The target is a bacterial endonuclease NucS C-terminal domain-containing protein.

Target sequence: MAIEAGIIDLLTKKELTVLGKWDYISHQVVASPFKPIDYMDKMDIFGYKFIPGYSTISKYLIIEIKKGKASINAVEQLMKYVDWVNQEYSFGDYSMINAFLVAHDIPKEVIDFRNKHGKRNYIKGRRPVIPTEWNNIRLIKYSFDKVNKKLKFEEVK

Starting minibinder sequence: MTKEEVFEKREKELYEEFAGYSPRLHQYILRVIRKSEDMEDVEFYLERNARRLGVDLEEVREFLREFIKEVKEAEQ

Folding the sequences together gives this model.
């Protein structure tokens, strides 16, 4: 089973999960013939949502998916996507970015790496200017509930 | 007009009158208006990113001045 397709289905149907609800979802099947290489346009899932009642985007979604065990490389790749979205879409406001790494298993070394290296410093506000830290790479284990035929998610701290 | 109605009107005008701007730039402009107190803030935010965005502030300045003014009047 393609876990990516299952996650896209949940998001498209706007099911409430730890991944949130989003107004627009894009995935690599729709977006690009390119393989995952050094290009940032091959995110597994990209999305956004509006301020309620407006067509102004308030938040961006990035999801990196590993079918089995997550690796440090997966966190590094997700951070590259976070930086690209910050540069090209949020223009310095990392707080707009919701980033998830979803895998069947998330080893302690990946958790430790996220805690140590999954951070960015940025400037928030103008009156006053506030140096701020973004550290919101969220790590999500998935499993399949065979009885109910549903994906289940558990956030790992 | 309510703040919501101002945004609906000016957002449409932004898309139509500045159609050559990228969707990313349109969204950034809307966000800048929402977080700014006055035109000084608007210019500060846009100048910070002007080179990367390719925006010509002179071209868009009067539109933005009217936009932020109407938003702030609607908030009173």
């Amino acid at each position: 089973m393609a876990i990516e397709a299952g996650i896209i289905d949940l998001l498209t149907k706007k099911e409430l999960t730890v991944l949130g609800k989003w107004d627009y979802i894009s995935h690599q099947v729709v977006a690009s013939p390119f393989k995952p290489i050094d290009y940032m346009d091959k995110m597994d899932i990209f999305g956004y949502k509006f301020i309620p009642g407006y067509s102004t985007i308030s938040k961006y979604l990035i999801i990196e998916i590993k079918k089995g065990k997550a690796s440090i490389n997966a966190v590094e790749q997700l951070m590259k996507y976070v930086d690209w979205v910050n540069q090209e879409y949020s223009f310095g406001d990392y707080s707009m970015i919701n980033a998830f790494l979803v895998a069947h298993d998330i080893p302690k070394e990946v958790i430790d790496f996220r805690n140590k290296h999954g951070k960015r410093n940025y400037i928030k506000g103008r009156r006053p200017v506030i140096p701020t830290e973004w550290n919101n790479i969220r790590l999500i284990k998935y499993s399949f509930d065979k009885v109910n035929k549903k994906l289940k998610f558990e956030e790992v701290k | 007009m309510t703040k919501e109605e101002v945004f609906e009107k000016r957002e449409k005008e932004l898309y139509e009158e500045f159609a050559g701007y990228s969707p990313r730039l349109h969204q950034y402009i809307l966000r800048v208006i929402r977080k700014s107190e006055d035109m000084e803030d608007v210019e500060f935010y846009l100048e910070r990113n002007a080179r990367r965005l390719g925006v010509d502030l002179e071209e868009v300045r009067e539109f933005l001045r009217e936009f932020i003014k109407e938003v702030k009047e609607a908030e009173q």

All structures and outcomes described here come from computation, so each verdict reflects a predicted interface and not a measured affinity.

The first design changes binder valine 60 to isoleucine and lysine 69 to glutamate, and the predicted effect is positive. Both positions lie in helix 4, and neither holds a steady contact with the target before or after. Elsewhere, binder Pro23 now packs against target Pro33 and Phe34, and binder Gln27 also reaches Phe34. Any benefit is probably indirect and cannot be assigned to either substitution. The design becomes the current lead.

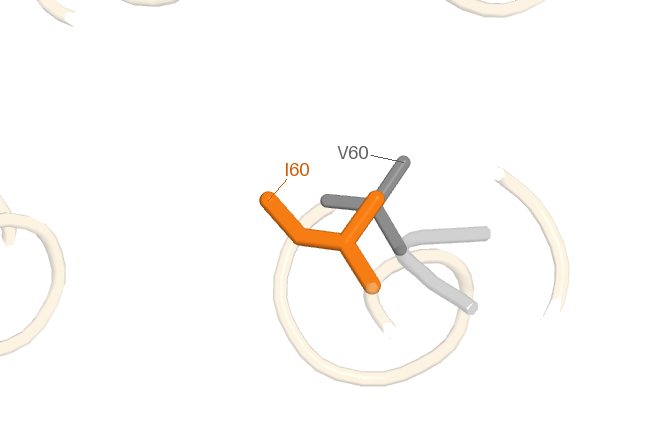
Binder valine 60 to isoleucine, with no target residue near enough to draw; close-ups show the old side chain in gray, the new one in orange and target residues in blue. Here and below, any dashes link polar atoms that lie close in one sampled model; the text goes by what most predictions agree on, which may be fewer bonds.

Changing arginine 24 to glutamate and glutamine 27 to threonine, both in helix 2, has a strongly negative predicted effect. In the current lead, Arg24 forms a salt bridge and a backbone hydrogen bond with target Glu88 and packs against Tyr89. Gln27 hydrogen bonds to the backbone of target Ser55 and Ile57. The new design has no reliable binding pose. Glutamate may repel Glu88, and threonine may be too short to reach the backbone, but the two effects cannot be separated.

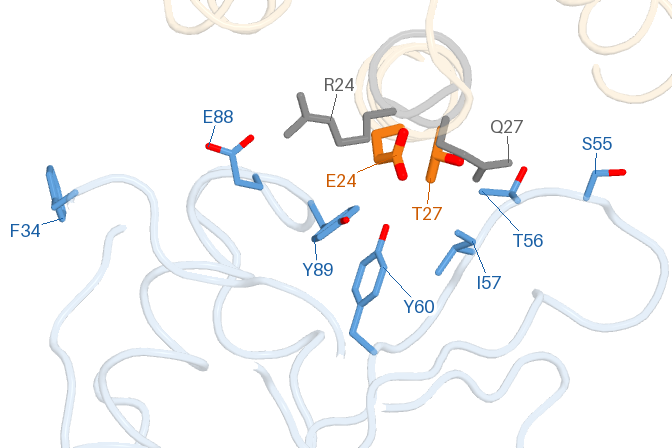
Arginine 24 to glutamate and glutamine 27 to threonine, with target residues including Ser55, Ile57, Glu88 and Tyr89.

For glutamine 27 to histidine with tyrosine 28 to valine, the predicted effect is also strongly negative. The binder can no longer be placed with confidence. A rigid histidine ring may not reproduce the backbone hydrogen bonds of Gln27, while valine offers much less surface to target Phe91 than the ring of Tyr28. Either loss could account for the result.

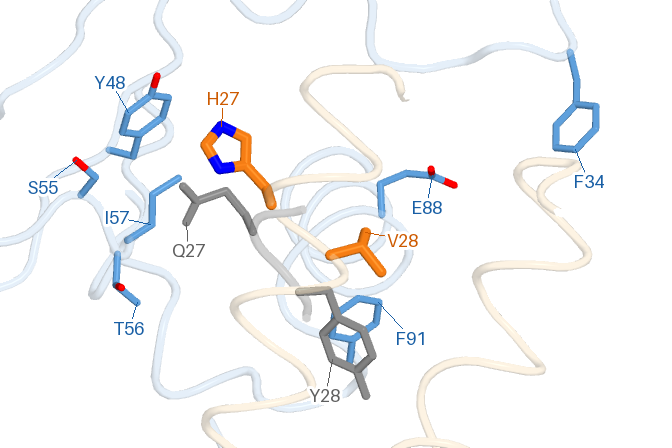
Glutamine 27 to histidine and tyrosine 28 to valine, with target residues including Ser55, Thr56, Ile57 and Phe91.

Arginine 31 to glutamate, on its own, has a large negative predicted effect. From helix 2, Arg31 hydrogen bonds to the backbone of target Tyr89 and lies against Met96, whereas the glutamate design has no dependable pose. The site probably needs a long hydrogen bond donor, and glutamate is shorter and cannot donate to a backbone carbonyl.

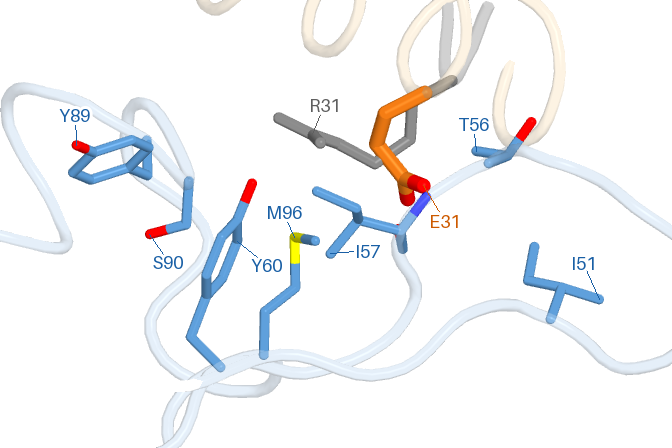
Arginine 31 to glutamate, with target residues including Tyr89, Ser90 and Met96.

The predicted effect of glutamate 4 to aspartate, in helix 1, is negative. Like Glu4, Asp4 packs against target Tyr54, and it adds a hydrogen bond to that residue. Binder Arg52 gains packing on target Gln87, while binder Tyr45 loses its contact with target Arg126. These changes do not clearly explain the outcome, although the lower helix propensity of aspartate may contribute.

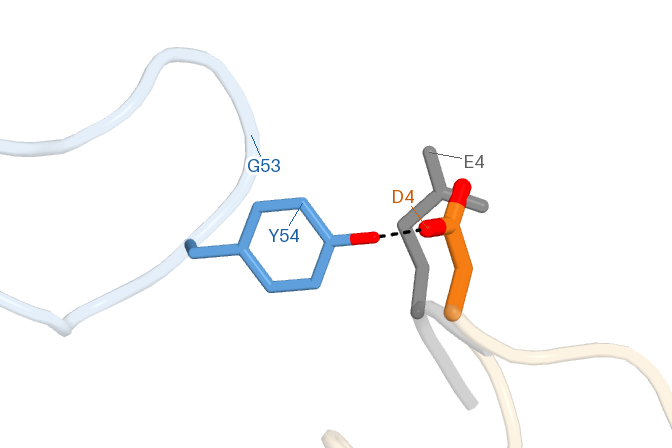
Glutamate 4 to aspartate, beside target Gly53 and Tyr54.

Leucine 53 to glutamine gives a negative predicted effect. Leu53, in helix 3, rests against target Phe91, and with glutamine in its place the pose becomes uncertain. A polar amide is presumably a poorer partner for the aromatic ring than a hydrophobic side chain.

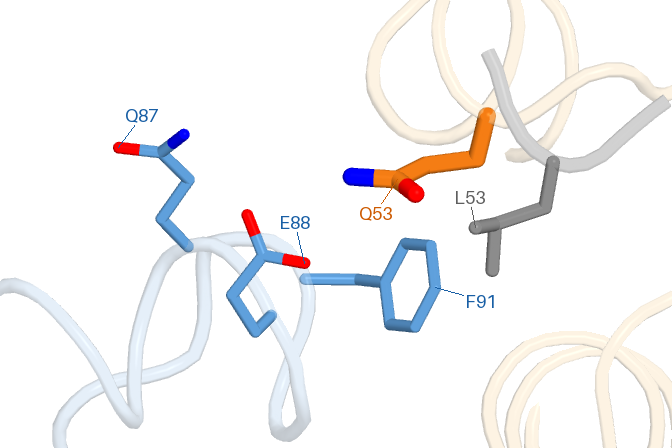
Leucine 53 to glutamine, near target Gln87, Glu88 and Phe91.

With arginine 24 changed to leucine, the predicted effect is strongly negative. Leucine could supply hydrophobic packing, but neither the salt bridge nor the hydrogen bond to target Glu88, and no credible pose emerges. This single substitution suggests that removing arginine is damaging even when no repelling charge is introduced.

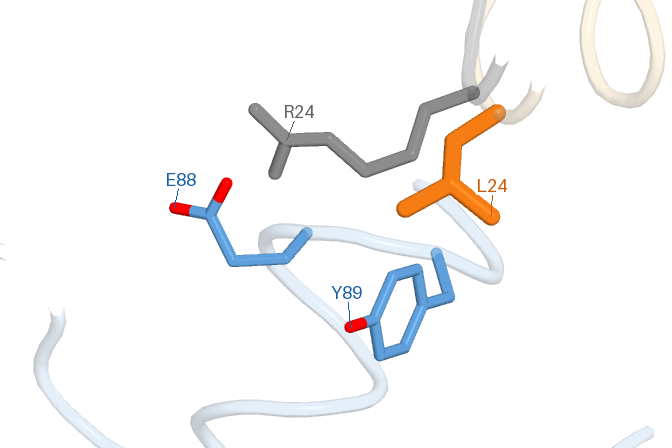
Arginine 24 to leucine, beside target Glu88 and Tyr89.

Arginine 34 to phenylalanine, combined with leucine 64 to alanine, has a positive predicted effect. Binder Phe34, in helix 2, packs against target Ile51 and Tyr54 as the arginine did, and an aromatic ring plausibly suits these largely nonpolar neighbors better. Position 64, in helix 4, stays out of steady contact. The gain comes despite the loss of a hydrogen bond from binder Glu11 to target Ser55 and a salt bridge from binder Arg52 to target Glu88. Neither substitution is tested alone, and both enter the current lead.

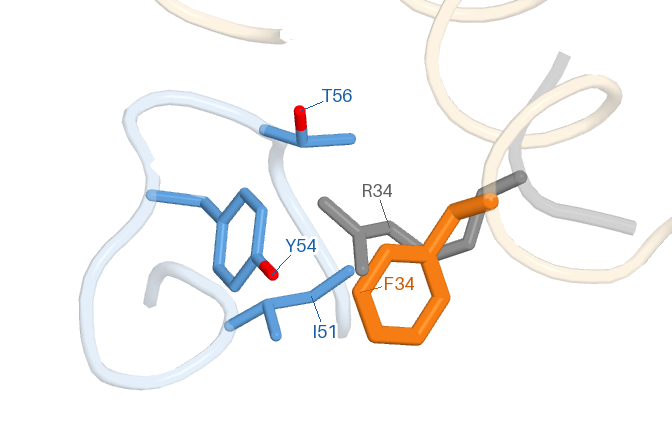
Arginine 34 to phenylalanine, with target Ile51, Tyr54 and Thr56.

The next design changes arginine 24 to tyrosine and arginine 31 to methionine, with a strongly negative predicted effect. In the current lead, Arg24 still pairs with target Glu88, and Arg31 lies against Met96 while hydrogen bonding to the backbone of Ser90. The replacements keep some bulk but no positive charge, and the pose is unresolved. This fits a need for the polar contacts of arginine, without showing which position matters more.

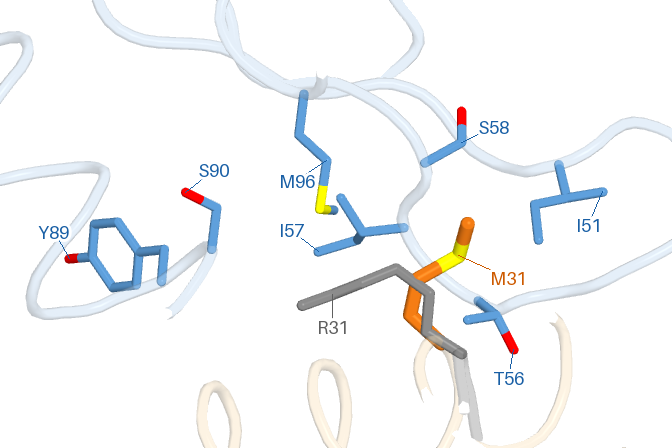
Arginine 31 to methionine, with target residues including Tyr89, Ser90 and Met96.

Isoleucine 68 to phenylalanine is predicted to have a negative effect. Neither side chain at this helix 4 position makes steady contact with the target. Binder Glu11 gains hydrogen bonds to target Ser55 and Thr56, so the contacts do not explain the decline. The larger ring may disturb the binder's own packing.

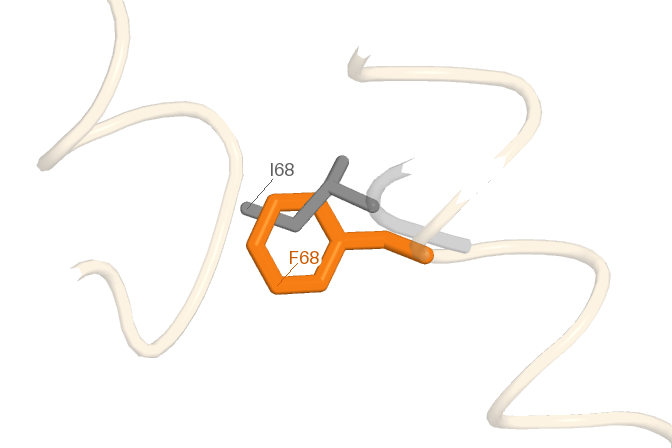
Isoleucine 68 to phenylalanine, with no target residue close enough to show.

Leucine 30 to asparagine produces a large negative predicted effect. Leu30, in helix 2, packs against target Thr56, and the asparagine design has no well-defined placement. The contact appears to depend on a snug nonpolar fit that a small polar side chain cannot provide.

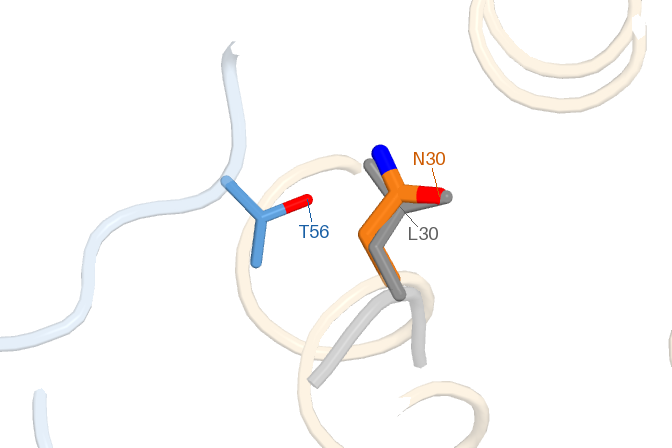
Leucine 30 to asparagine, beside target Thr56.

When tyrosine 28 to tryptophan accompanies leucine 30 to asparagine, the predicted effect is again strongly negative. These positions normally contact target Phe91 and Thr56, respectively, but the pose remains unreliable. Because Asn30 alone has a similar effect, the design shows only that tryptophan does not compensate for it.

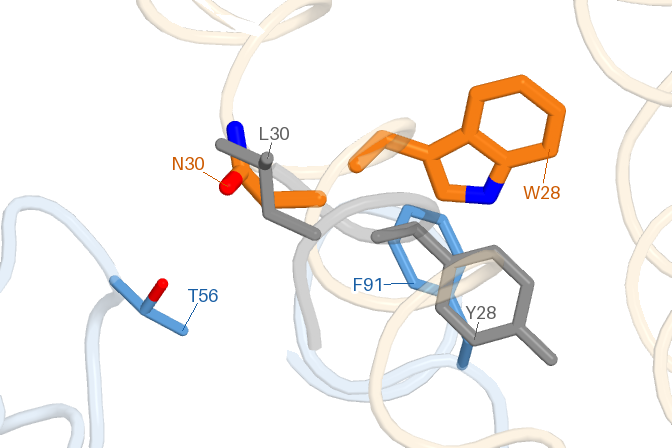
Tyrosine 28 to tryptophan and leucine 30 to asparagine, with target Thr56 and Phe91.

Glutamine 27 to proline has a strongly negative predicted effect. Gln27 packs against target Phe34, Thr56 and Ile57 and hydrogen bonds to the backbone of Ser55 and Ile57. With proline, no trustworthy pose is found. Like the threonine and histidine designs, this one lacks the glutamine amide, although proline may also distort helix 2.

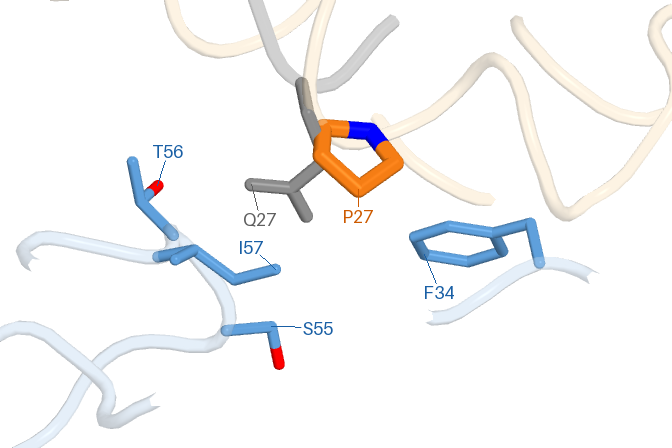
Glutamine 27 to proline, with target Phe34, Ser55, Thr56 and Ile57.

For tyrosine 21 to leucine, the predicted effect is positive. The position lies in the loop before helix 2 and has no persistent target contact with either residue. Binder Leu25 now packs against target Phe91, binder Arg31 packs against target Thr56, and binder Arg52 regains its salt bridge with target Glu88. The loop change may let helix 2 settle more favorably on the target. Leu21 joins the current lead.

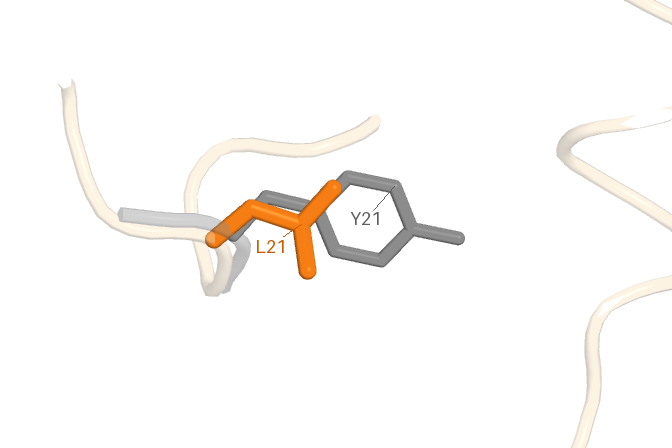
Tyrosine 21 to leucine, with no target residue within drawing range.

Changing valine 55 to glycine yields a positive predicted effect. This position, in the loop between helices 3 and 4, also stays clear of the target. Binder Arg31 gains a hydrogen bond to target Tyr60 and binder Arg52 packs against target Gln87, while the contacts of binder Pro23 and Gln27 with the target's Pro33 and Phe34 patch disappear. Glycine may ease the turn and allow a small shift in pose. The substitution is carried forward.

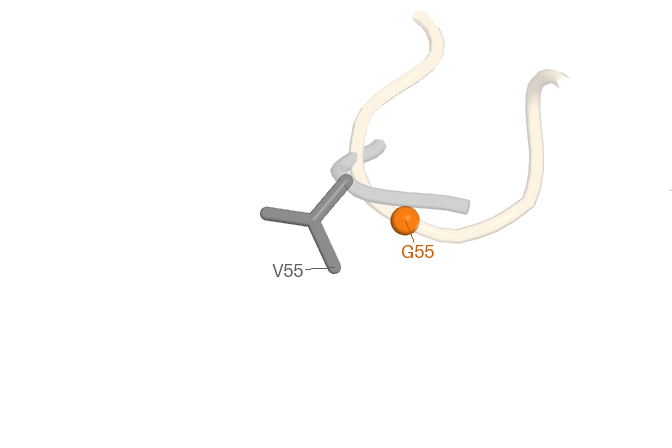
Valine 55 to glycine, with no target residue near enough to appear.

Glutamate 59 to lysine together with isoleucine 68 to phenylalanine has a large negative predicted effect. Neither helix 4 position contacts the target steadily. Binder Glu8 and Glu11 gain packing on target Tyr54, and Glu11 hydrogen bonds to the backbone of target Ser55. Binder Lys3, Arg24 and Arg31 lose their packing on target Tyr54, Phe91 and Thr56, respectively, which suggests a shifted pose. Phe68 is unfavorable in an earlier lead, so the decline cannot be attributed to Lys59 alone.

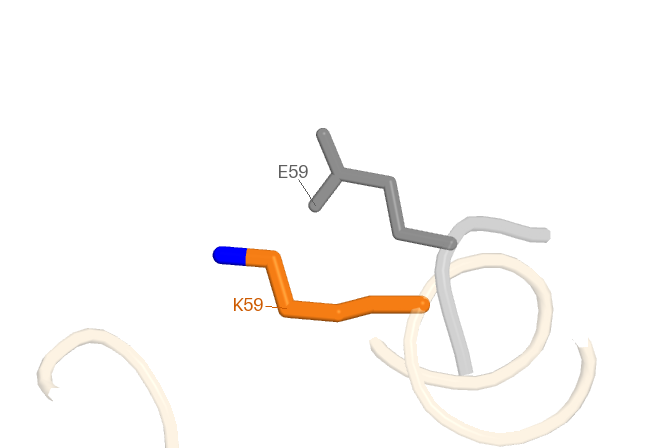
Glutamate 59 to lysine, with the old binder laid onto the new pose and no target residue close enough to draw.

The predicted effect of aspartate 38 to histidine with glutamate 40 to arginine is strongly negative. Asp38, in the loop before helix 3, forms a salt bridge with target Arg127, and Glu40, in that helix, pairs with both Arg126 and Arg127. His38 makes no lasting contact, and Arg40 packs against Arg127, bringing like charges together. Binder Arg31 loses its contacts with target Thr56, Tyr60 and Tyr89. New salt bridges from binder Arg31 and Lys35 to target Asp93 do not compensate. Lost charge complementarity is the likely cause, though the share of each substitution is unknown.

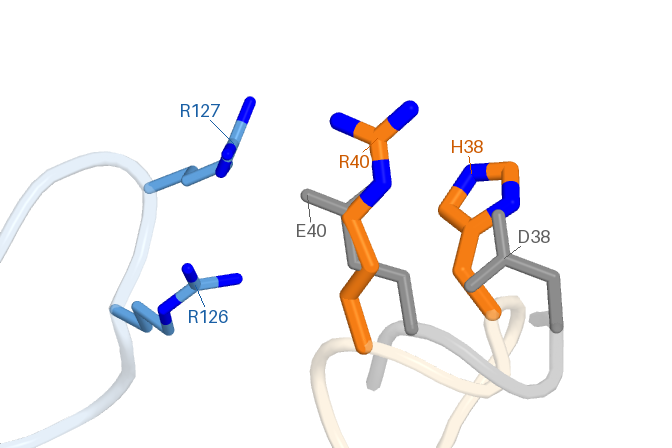
Aspartate 38 to histidine and glutamate 40 to arginine, with target Arg126 and Arg127.

Leucine 30 to tyrosine gives a strongly negative predicted effect. The leucine's packing on target Thr56 gives way to an uncertain pose. Taken with the asparagine result, this suggests a need for a medium-sized aliphatic side chain, with tyrosine probably too bulky.

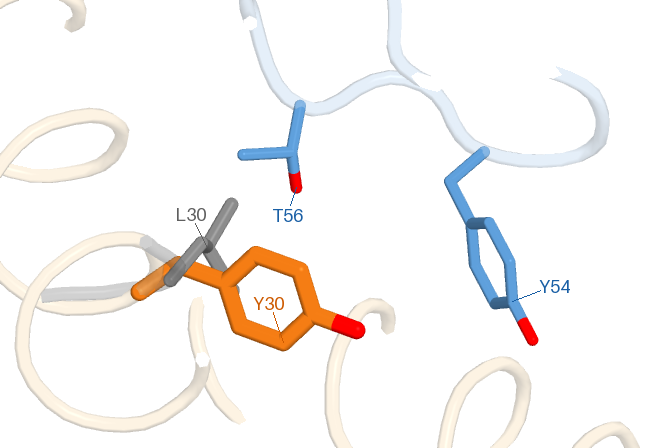
Leucine 30 to tyrosine, near target Tyr54 and Thr56.

The best design overall is the lead obtained with valine 55 to glycine, which also carries Leu21, Phe34, Ile60, Ala64 and Glu69. Its predicted improvement over the start is large, and its interface is modelled with confidence.

Final sequence: MTKEEVFEKREKELYEEFAGLSPRLHQYILRVIFKSEDMEDVEFYLERNARRLGGDLEEIREFAREFIEEVKEAEQ

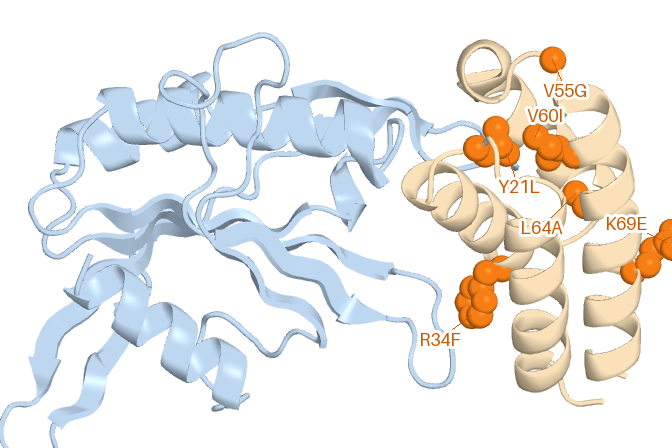
The whole final complex, with the target in pale blue, the binder in pale orange and side chains that differ from the start as orange spheres.

The predictions favor a binder that engages this target mainly through helix 2. Binder Arg24 supplies a positive charge for target Glu88, and Arg31 supplies a long hydrogen bond donor for target Tyr60 and the backbone of Tyr89. Binder Gln27 presents an amide to the backbone of target Ser55 and Ile57, and position 30 needs a leucine-sized nonpolar group against target Thr56. Phenylalanine at binder position 34 appears to suit target Ile51 and Tyr54, although its contribution is not isolated.

Around this center, the favored designs place binder Leu25 and Tyr28 against target Phe91, keep leucine at nearby position 53, and lay helix 1 against target Tyr54. Acidic residues at binder positions 37, 38, 40 and 41 face the target's Arg126 and Arg127, with binder Phe44 and Tyr45 packing on Arg126.

The predictions disfavor removing either arginine at 24 or 31, proline at 27, polar or bulky replacements at 30, glutamine at 53, aspartate at 4, phenylalanine at 68, and trading the acidic patch for positive charge. Added hydrogen bonds do not by themselves signal a better design. Every predicted gain leaves the central helix 2 residues in place and includes a substitution away from the interface, so the binder's loops and helix 4 are reasonable places to seek further improvement.